# Reshaping an antibody against ribosomal protein uL22

Our starting design was an antibody Fv set against helices and neighbouring loops of uL22, a protein of the bacterial large ribosomal subunit. Every structure and binding effect described here was computed, and none was measured. Numbering runs sequentially along each chain, rather than following an antibody scheme.

Target: MEARAITRFVRLSPRKARLVADQVRGKRVEDALNILKFVPKRSASILAKTLRSAVANAEATQSVDVDRLYVKRITVDEGGMWKRFMPRAMGRATRVRKRLSHITVVVDEKE

Starting design: VH: EVQLVESGGGLVQPGGSLRLSCAASGYTNNIYTIHWVRQAPGKGLEWVARVFALTNSVSYNQKFKGRFTLSVDNSKNTAYLQMNSLRAEDTAVYYCARISEDWWGQGTLVTVSS VL: DIQMTQSPSSLSASVGDRVTITCRSSQSLISSNGRNYLHWYQQKPGKAPKLLIYTASKLQSGVPSRFSGSGSGTDFTLTISSLQPEDFATYFCSQDLGNKYTFGQGTKVEIK

Backbone model:
């Protein structure tokens, strides 16, 4: 039985995060983590953390052999926008929009 | 590439203690399970315990709970089996293994004798 | 607390014989994902065990096709279709349902 983890409302561009996700989709979990370790992007660290959570969830259910896990599915969905104010001179502030992402990682045993 | 090397076996008197080590070389993260399995001379295989390194989750064969303690030091990629209150019937070859990878060490002999 | 019982404890056979070994568990080995967590190992004297069959019926990489596994739930069979000289060894079944492993007592296959 597959296991998953979701990290929601992450301050990451979905496009940039998907590029990193594509590098690890279908890989054994060990290989995926080694790839992510050498990607110098914040998205890689968040993907790695989400992947570790999916593996921990798999171990907790005792429904799969954690030593045989691979990244079955990994998706990055748009999570809307996060708004914040940026102070400017003369007491004014402007709104700055930041894109949010939802990252889903699914692991399962390879057949 | 990955190798498992057991060490720490030897001769010990009844009631004594030993700590076995299982060093995993060529390994770079903590997503693995280490098992200890023993085999008394001329006898079958007996599972002792397992640890999942990521969470430090340990499962024991109830026969050994209280006398044997399994742990992992992720900074050294080494699992330790602490064996206390040893008895003659604990005499066996002790293997460490990543069983799902079918990766077994060569075993280390523990002899409990006066 | 799953007990594993193999039958027979030993057997004698000739090269070319069909050999069957059975393994019975005290409770079902089917997990929630529908897989049977039952495995078969071969062990030669002085050597660590070697995996032959995993999840009841799947052949491990590098294992000859003369080895096969069958069964489900509580009753499992390892079959060697035509025994070869290198197959004289001891065979164990094992289970790993629920984070615990249990081995059967073993079946020694000897040359007649």
């Amino acid at each position: 039985m597959e296991a998953r983890a979701i990290t929601r409302f992450v301050r990451l561009s979905p496009r940039k995060a998907r590029l990193v996700a594509d590098q690890v989709r279908g890989k054994r979990v060990e290989d995926a983590l080694n790839i992510l370790k050498f990607v110098p992007k914040r998205s890689a660290s968040i993907l790695a953390k989400t992947l570790r959570s999916a593996v921990a969830n798999a171990e907790a259910t005792q429904s799969v052999d954690v030593d045989r896990l691979y990244v079955k599915r990994i998706t990055v969905d748009e999570g809307g926008m996060w708004k914040r104010f940026m102070p400017r001179a003369m007491g004014r502030a402007t709104r700055v929009r930041k894109r949010l992402s939802h990252i889903t990682v699914v692991v399962d045993e390879k057949e | 590439e990955v190798q498992l090397v057991e060490s720490g076996g030897g001769l010990v008197q009844p009631g004594g203690s030993l700590r076995l080590s299982c060093a995993a070389s060529g390994y770079t993260n903590n997503i693995y399970t280490i098992h200890w399995v023993r085999q008394a001379p001329g006898k079958g295989l007996e599972w002792v315990a397992r640890v999942f390194a990521l969470t430090n989750s340990v499962s024991y064969n109830q026969k050994f709970k209280g006398r044997f303690t399994l742990s992992v030091d992720n900074s050294k990629n080494t699992a330790y089996l602490q064996m206390n209150s040893l008895r003659a019937e604990d005499t066996a070859v002790y293997y460490c293994a990543r069983i799902s990878e079918d990766w077994w060490g060569q075993g280390t002999l523990v002899t409990v004798s006066s | 607390d799953i007990q594993m019982t193999q039958s027979p404890s030993s057997l004698s056979a000739s090269v070319g014989d069909r050999v069957t070994i059975t393994c019975r568990s005290s409770q079902s080995l089917i997990s929630s994902n529908g897989r049977n967590y039952l495995h078969w190992y071969q062990q030669k004297p002085g050597k660590a065990p070697k995996l032959l069959i995993y999840t009841a019926s799947k052949l491990q990489s590098g294992v000859p096709s003369r080895f096969s596994g069958s069964g489900s739930g509580t009753d499992f069979t390892l079959t060697i279709s035509s025994l070869q000289p290198e197959d004289f060894a001891t065979y164990f079944c094992s289970q790993d349902l629920g984070n615990k492993y249990t081995f059967g007592q073993g079946t020694k296959v000897e040359i007649k």

VH covered the helices, with I31 against target L33 and V55, and F52 against target V55, E59 and V66. VH R50 and S57 both engaged target E59, while in CDR-H3, R98 paired with target E30 and E101 with target R28. VL reached the target's C-terminal end, where its R35 and K58 formed salt bridges to E109 and E111, respectively.

## VH Y32P/E101L and VL K58V/N99H

The first design combined VH Y32P/E101L with VL K58V/N99H, for a large predicted loss. It could not be placed reliably on the target. VH E101 and VL K58 had paired with target R28 and E111, and hydrophobic replacements cannot make those salt bridges. Proline may also have strained CDR-H1, but no single mutation could be blamed.

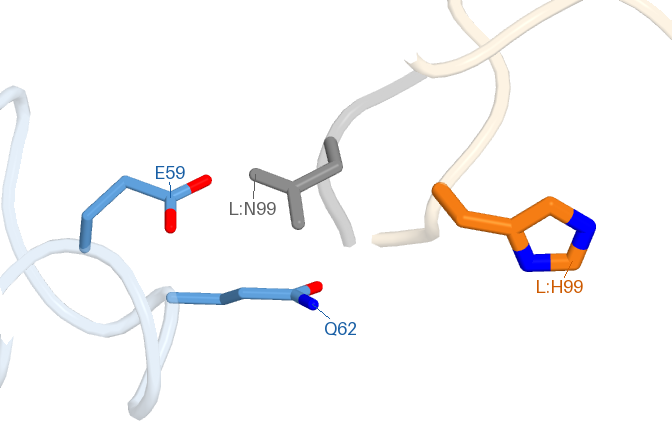
VL N99H is overlaid on the earlier pose near target E59 and Q62, with the old side chain gray, the new one orange and target residues blue. Here and below, any dashes link polar atoms that lie close in one sampled model; the text follows the consensus of the predictions, so the two can differ.

## VH I31R and VL S31Q/S32A/N33D

VH I31R with VL S31Q/S32A/N33D was predicted to destabilize the complex severely, leaving its arrangement uncertain. The CDR-L1 residues had contributed little contact, whereas VH I31 had rested against target L33 and V55. A charge on that hydrophobic patch was a plausible, though unisolated, cause.

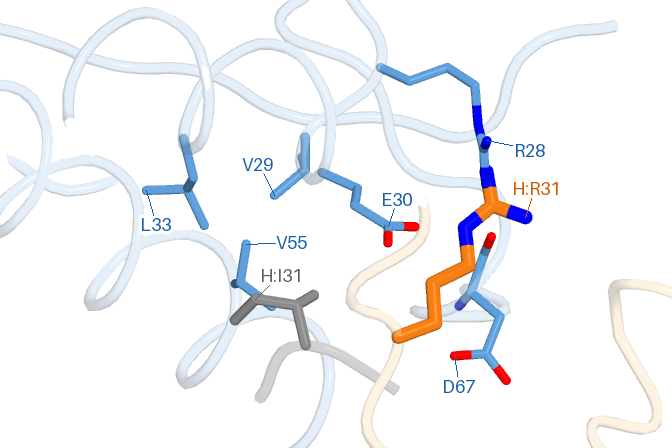
VH I31R is superimposed on the earlier pose beside target V29, E30, L33 and V55.

## VH S57R and VL N33S

Pairing VH S57R with VL N33S left predicted binding essentially unchanged. In CDR-H2, arginine replaced serine's hydrogen bond to target E59 with a salt bridge, while the new VL serine merely grazed target M1. Adding a charge pair brought no net benefit, so the starting design remained the running best.

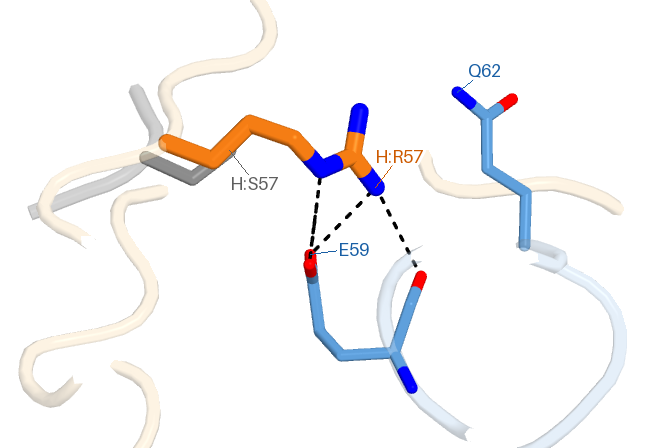
VH S57R is shown with target E59 and Q62.

## VH F52Y

VH F52Y alone gave a predicted loss. Tyrosine kept the contacts with target E59 and V66 but gave up V55. Although VH R98 gained contact with target D67, the added hydroxyl apparently suited this partly hydrophobic site poorly.

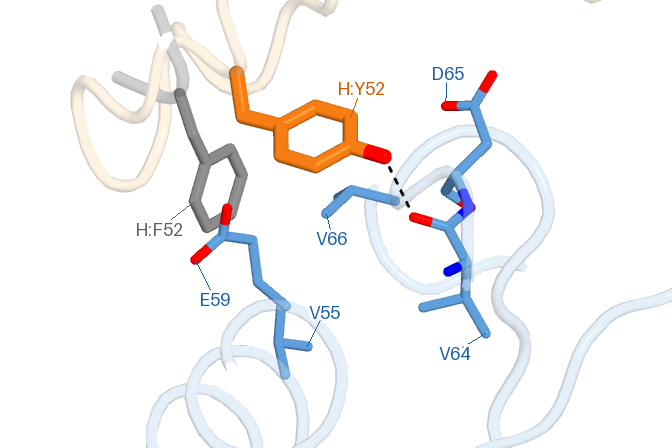
VH F52Y appears among target V55, E59 and V66.

## VH Y27T/R50T

With VH Y27T/R50T came a large predicted loss, and no dependable pose emerged. Y27 had lain against target E30, and R50 had formed a salt bridge with target E59. Threonine was probably too short for either role, although the two effects could not be separated.

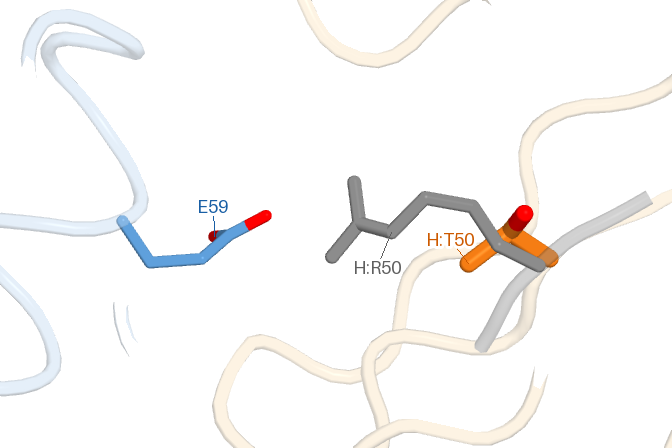
VH R50T is laid onto the earlier pose near target E59.

## VH N29G/I31M and VL S32P/Y37S

VH N29G/I31M together with VL S32P/Y37S produced a predicted gain and became the running best. The antibody shifted on the target. VH M31 only brushed target E30, leaving the patch that isoleucine had covered, and VH G29 stayed lightly against target N34. VL P32 settled against target M1, while VL S37 made no lasting contact.

The neighbours changed too. VH T28 and N30 gained hydrogen bonds to target N34, and VH R50 lost its salt bridge to target E59. Glycine's flexibility may have helped CDR-H1 resettle, but the credit belonged to the whole set.

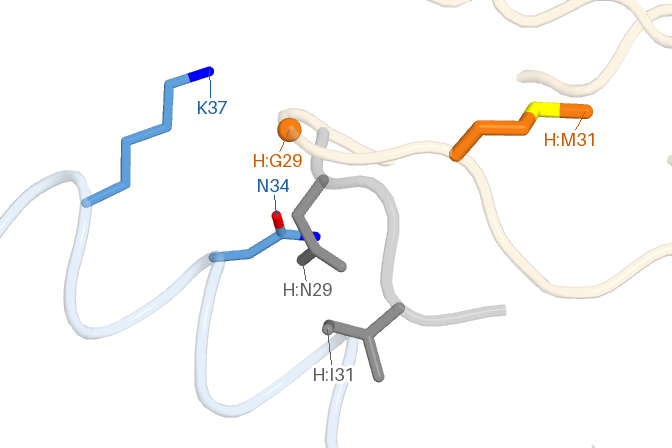
VH N29G/I31M is shown near target N34 and K37, with the old binder laid onto the new pose.

## VH T33Y and VL S31H/D96E/Y101R

Combining VH T33Y with VL S31H/D96E/Y101R made no appreciable predicted difference, and the running best stood. VL R101 replaced tyrosine's hydrogen bonds to target D65 and D67 with salt bridges, but sat near the like-charged target R68. VL E96 kept the pairing with R68, and VL H31 bonded to target E109. Meanwhile, VH Y33 lost threonine's bonds to target E30, and CDR-H1 lost those to target N34. These exchanges seemed to cancel.

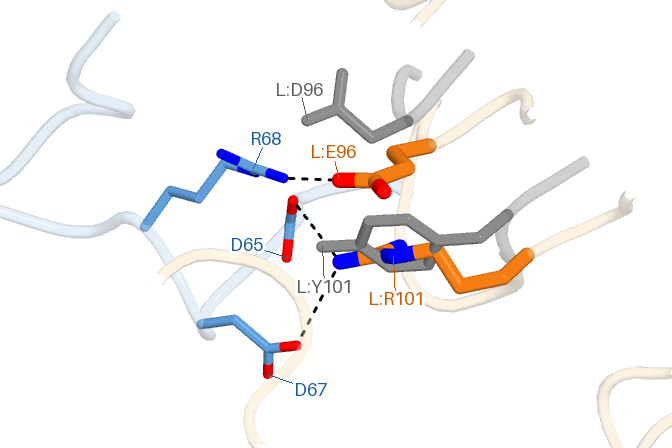
VL D96E/Y101R is shown beside target D65, D67 and R68.

## VH N30L and VL R35D

VH N30L with VL R35D was predicted to destabilize the complex greatly, and its geometry became unclear. Leucine could not reproduce the side-chain hydrogen bond from VH N30 to target N34. Aspartate put a negative charge where VL R35 had faced target E109 and E111, so repulsion may have added to the damage.

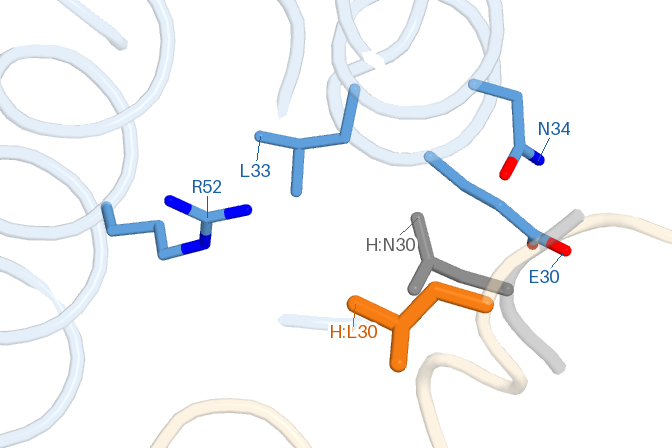
VH N30L appears with target E30, L33, N34 and R52.

## VH I99L

The single mutation VH I99L was predicted to stabilize the complex and was carried forward. In CDR-H3, isoleucine had scarcely reached target D67, whereas the leucine's backbone hydrogen-bonded to it. VL R35 and Y54 also gained packing against target E109 and E111, respectively. Moving the side-chain branch away from the backbone perhaps let the loop sit more favorably.

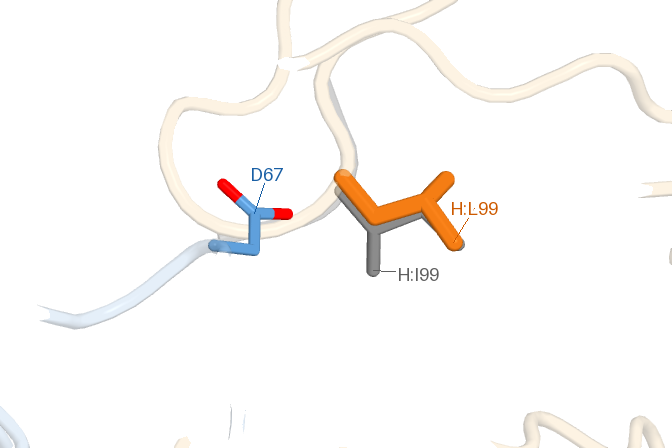
VH I99L is shown next to target D67.

## VH S57R and VL P32S

Introducing VH S57R with VL P32S caused a large predicted loss. Arginine again paired with target E59, and the VL serine still contacted target M1. Elsewhere, however, VH T28, R50 and F52 lost their packing against target F38, V66 and V29, respectively. Since S57R had been tolerated in an earlier design, the cost might have reflected the shifted pose, the missing proline, or both.

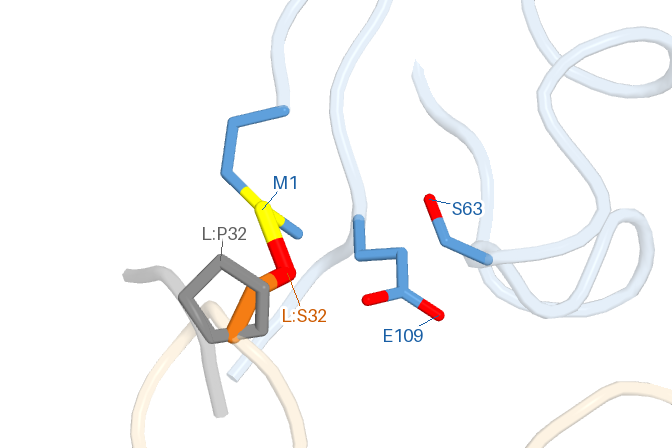
VL P32S is shown with target M1, S63 and E109.

## VL N33S/N99H

VL N33S/N99H resulted in a predicted loss. In CDR-L1, serine bonded to target E109 where asparagine had bonded to D108. In CDR-L3, histidine only skimmed the target loop, giving up asparagine's hydrogen bonds to the backbone of V64 and V66. VH H35 also lost its bond to target D67, suggesting a wider loosening along that loop.

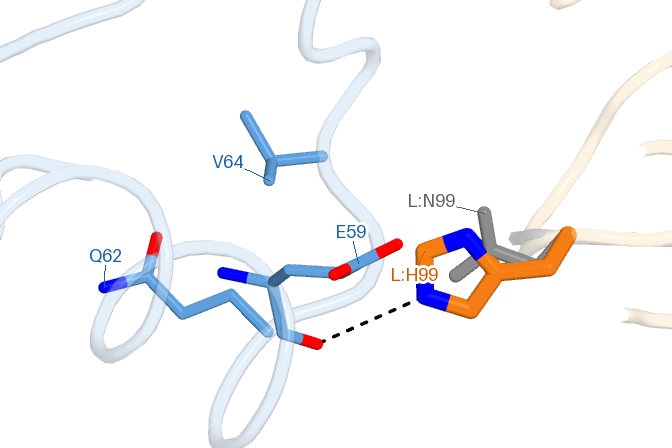
VL N99H appears near target E59, Q62 and V64, with the old binder overlaid on the new pose.

## VH L54I and VL R35F

For VH L54I with VL R35F, the result was a predicted gain and a new running best. Isoleucine contacted the same target residues as leucine: V29, E30 and L33. Phenylalanine surrendered the salt bridge to target E109 but still lay against E109 and E111. Glutamates offer nonpolar methylene groups as well as charge, and a ring can cover them.

VH N30 redirected its side-chain hydrogen bond from target N34 to K37, and VL N99 lost its bonds to the target backbone. The contacts alone did not explain the gain or show which mutation supplied it.

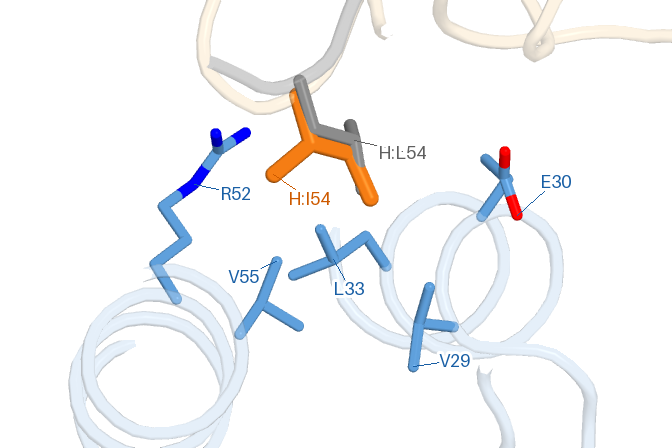
VH L54I is shown among target V29, E30, L33 and V55.

## VH G29N/T55S/L99I and VL N33D

VH G29N/T55S/L99I plus VL N33D brought a large predicted loss, with no trustworthy placement of the antibody. The set reversed the favorable leucine substitution and removed the CDR-H1 glycine. It also trimmed VH T55, which had engaged target E59, and put an acid where VL N33 had bonded to target D108. Any of these could have contributed.

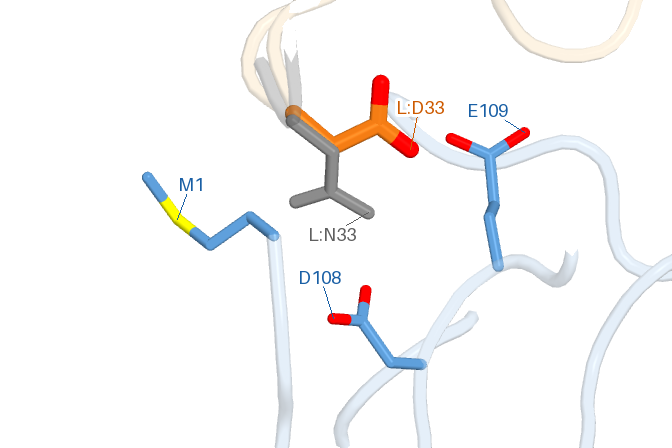
VL N33D is superimposed on the earlier pose near target M1, D108 and E109.

## VH S57A

On its own, VH S57A was predicted to destabilize the complex sharply. Alanine still touched target E59 but could not hydrogen-bond to it. CDR-H3 was affected as well: VH R98 and L99 lost hydrogen bonds to target D67, and VH S100 lost its bond to target R28. That small hydroxyl apparently helped hold the wider interface in position.

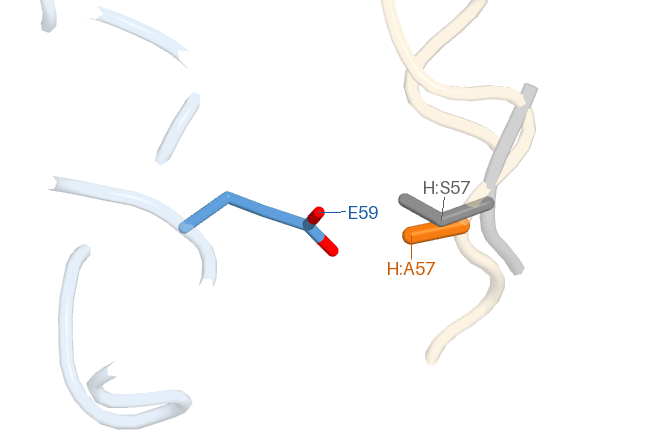
VH S57A is shown beside target E59.

## VH N30V/F52I and VL N99G/Y101H

The design carrying VH N30V/F52I and VL N99G/Y101H showed a large predicted loss. VH V30 kept the backbone bond to target N34 but lost the bond to K37. VH I52 retained only target V66 from phenylalanine's broad footprint. VL H101 no longer held target D65, which VL G99 only brushed. The loss was probably shared among these thinner contacts.

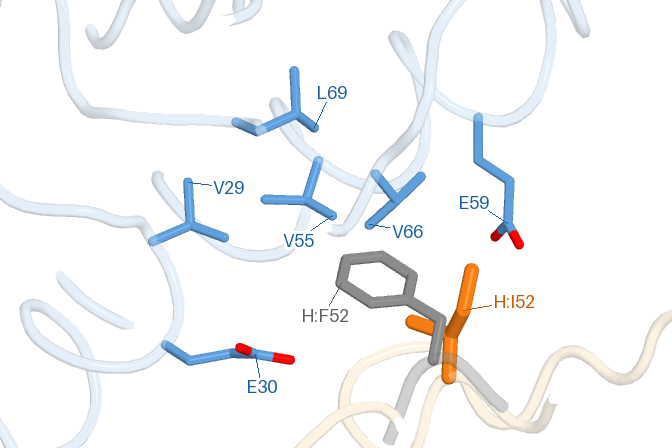
VH F52I appears with target V29, V55, E59 and V66.

## VH G29N/S100P

A large predicted loss followed VH G29N/S100P. Asparagine added contact with target K37 and F38, but proline lost serine's hydrogen bonds to target R28 and D67, barely reaching R68 instead. Proline has neither a hydroxyl nor a backbone NH, which made it the likelier, though unproven, cause.

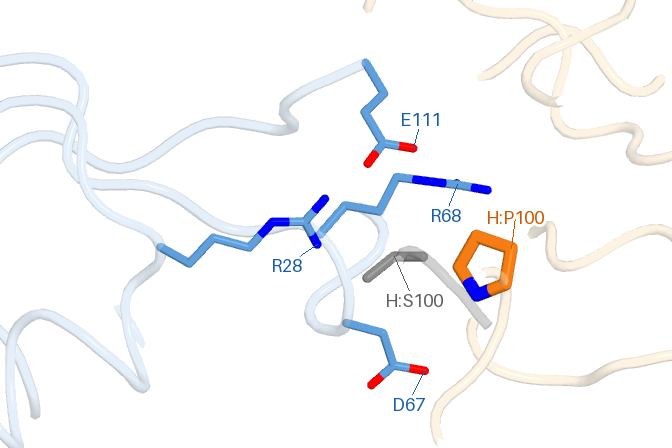
VH S100P is shown near target R28, D67 and R68.

## VH S100A and VL F35V

VH S100A with VL F35V was also predicted to destabilize the complex substantially. Alanine stayed against target D67 without serine's hydrogen bonds, and neighbouring VH L99 lost its backbone bond there too. Valine reached target E111 but no longer E109. Both smaller side chains gave something up, and neither was tested alone.

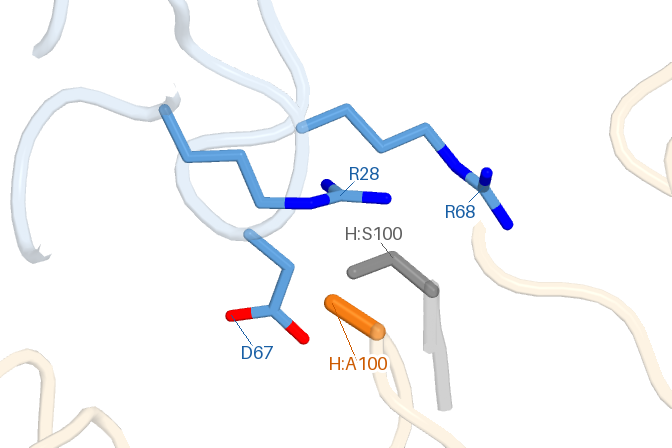
VH S100A appears with target R28, D67 and R68.

## VH F52W/S57R

VH F52W/S57R led to a large predicted loss. Arginine made its salt bridge to target E59, but tryptophan kept only target V66, losing V29, V55 and E59. VH I54 lost target V29 as well. Two bulkier side chains may have kept CDR-H2 from seating closely.

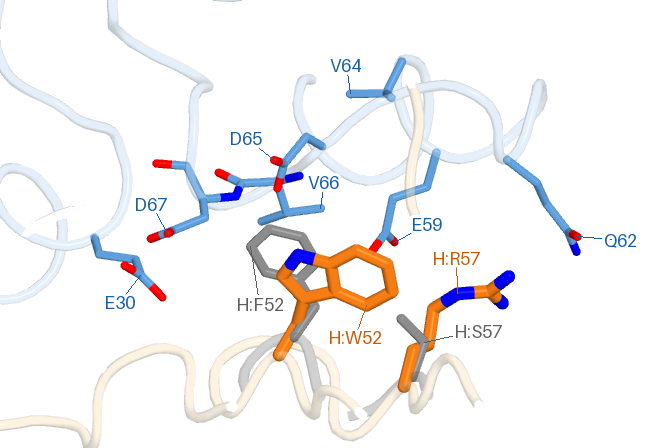
VH F52W/S57R is shown with target E30, E59, V64 and V66.

## The final design and what uL22 wants

The overall best design carried VH N29G/I31M/L54I/I99L and VL S32P/R35F/Y37S. It showed a large predicted gain over the start, with a confidently modelled interface.

Final design: VH: EVQLVESGGGLVQPGGSLRLSCAASGYTGNMYTIHWVRQAPGKGLEWVARVFAITNSVSYNQKFKGRFTLSVDNSKNTAYLQMNSLRAEDTAVYYCARLSEDWWGQGTLVTVSS VL: DIQMTQSPSSLSASVGDRVTITCRSSQSLISPNGFNSLHWYQQKPGKAPKLLIYTASKLQSGVPSRFSGSGSGTDFTLTISSLQPEDFATYFCSQDLGNKYTFGQGTKVEIK

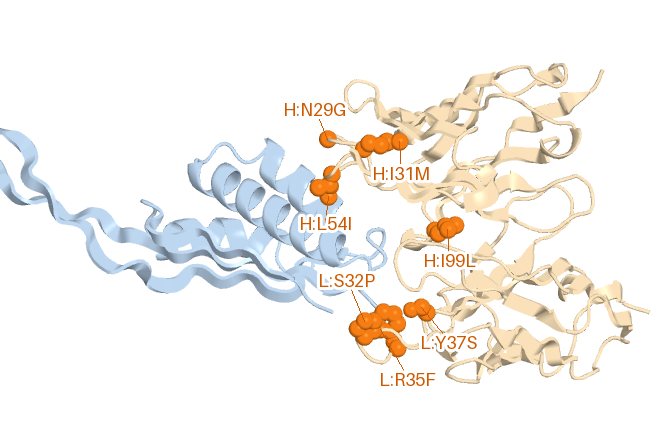
The final complex is shown with the target pale blue, the binder pale orange and side chains that differ from the start as orange spheres.

The predictions favored close hydrophobic packing surrounded by well-placed hydrogen bonds. VH F52 and I54 covered the patch formed by target V29, L33, V55 and V66. Phenylalanine appeared to have the best fit at VH 52, since designs with tyrosine, isoleucine or tryptophan all covered less and fared worse. Beside it, target E59 favored small hydroxyl-bearing partners, with the clearest evidence for VH S57.

Target D67 was the polar hub, engaged by VH H35, R98, L99 and S100. Here the predictions favored leucine over isoleucine at VH 99 and, less conclusively, serine at VH 100. VH N30 bonded to target N34 and K37, VH E101 paired with target R28, and VL Y101 held target D65. At the target's acidic end, VL F35 supplied a broad ring and VL K58 a complementary charge, although neither was tested in isolation.

The predictions argued against removing the hydroxyls at VH 57 and 100, resizing VH F52, or placing acids in CDR-L1 opposite target D108, E109 and E111, with only the VH S57A warning resting on an isolated mutation. Extra salt bridges did not reliably help, and the favored designs preserved close fit across the whole interface.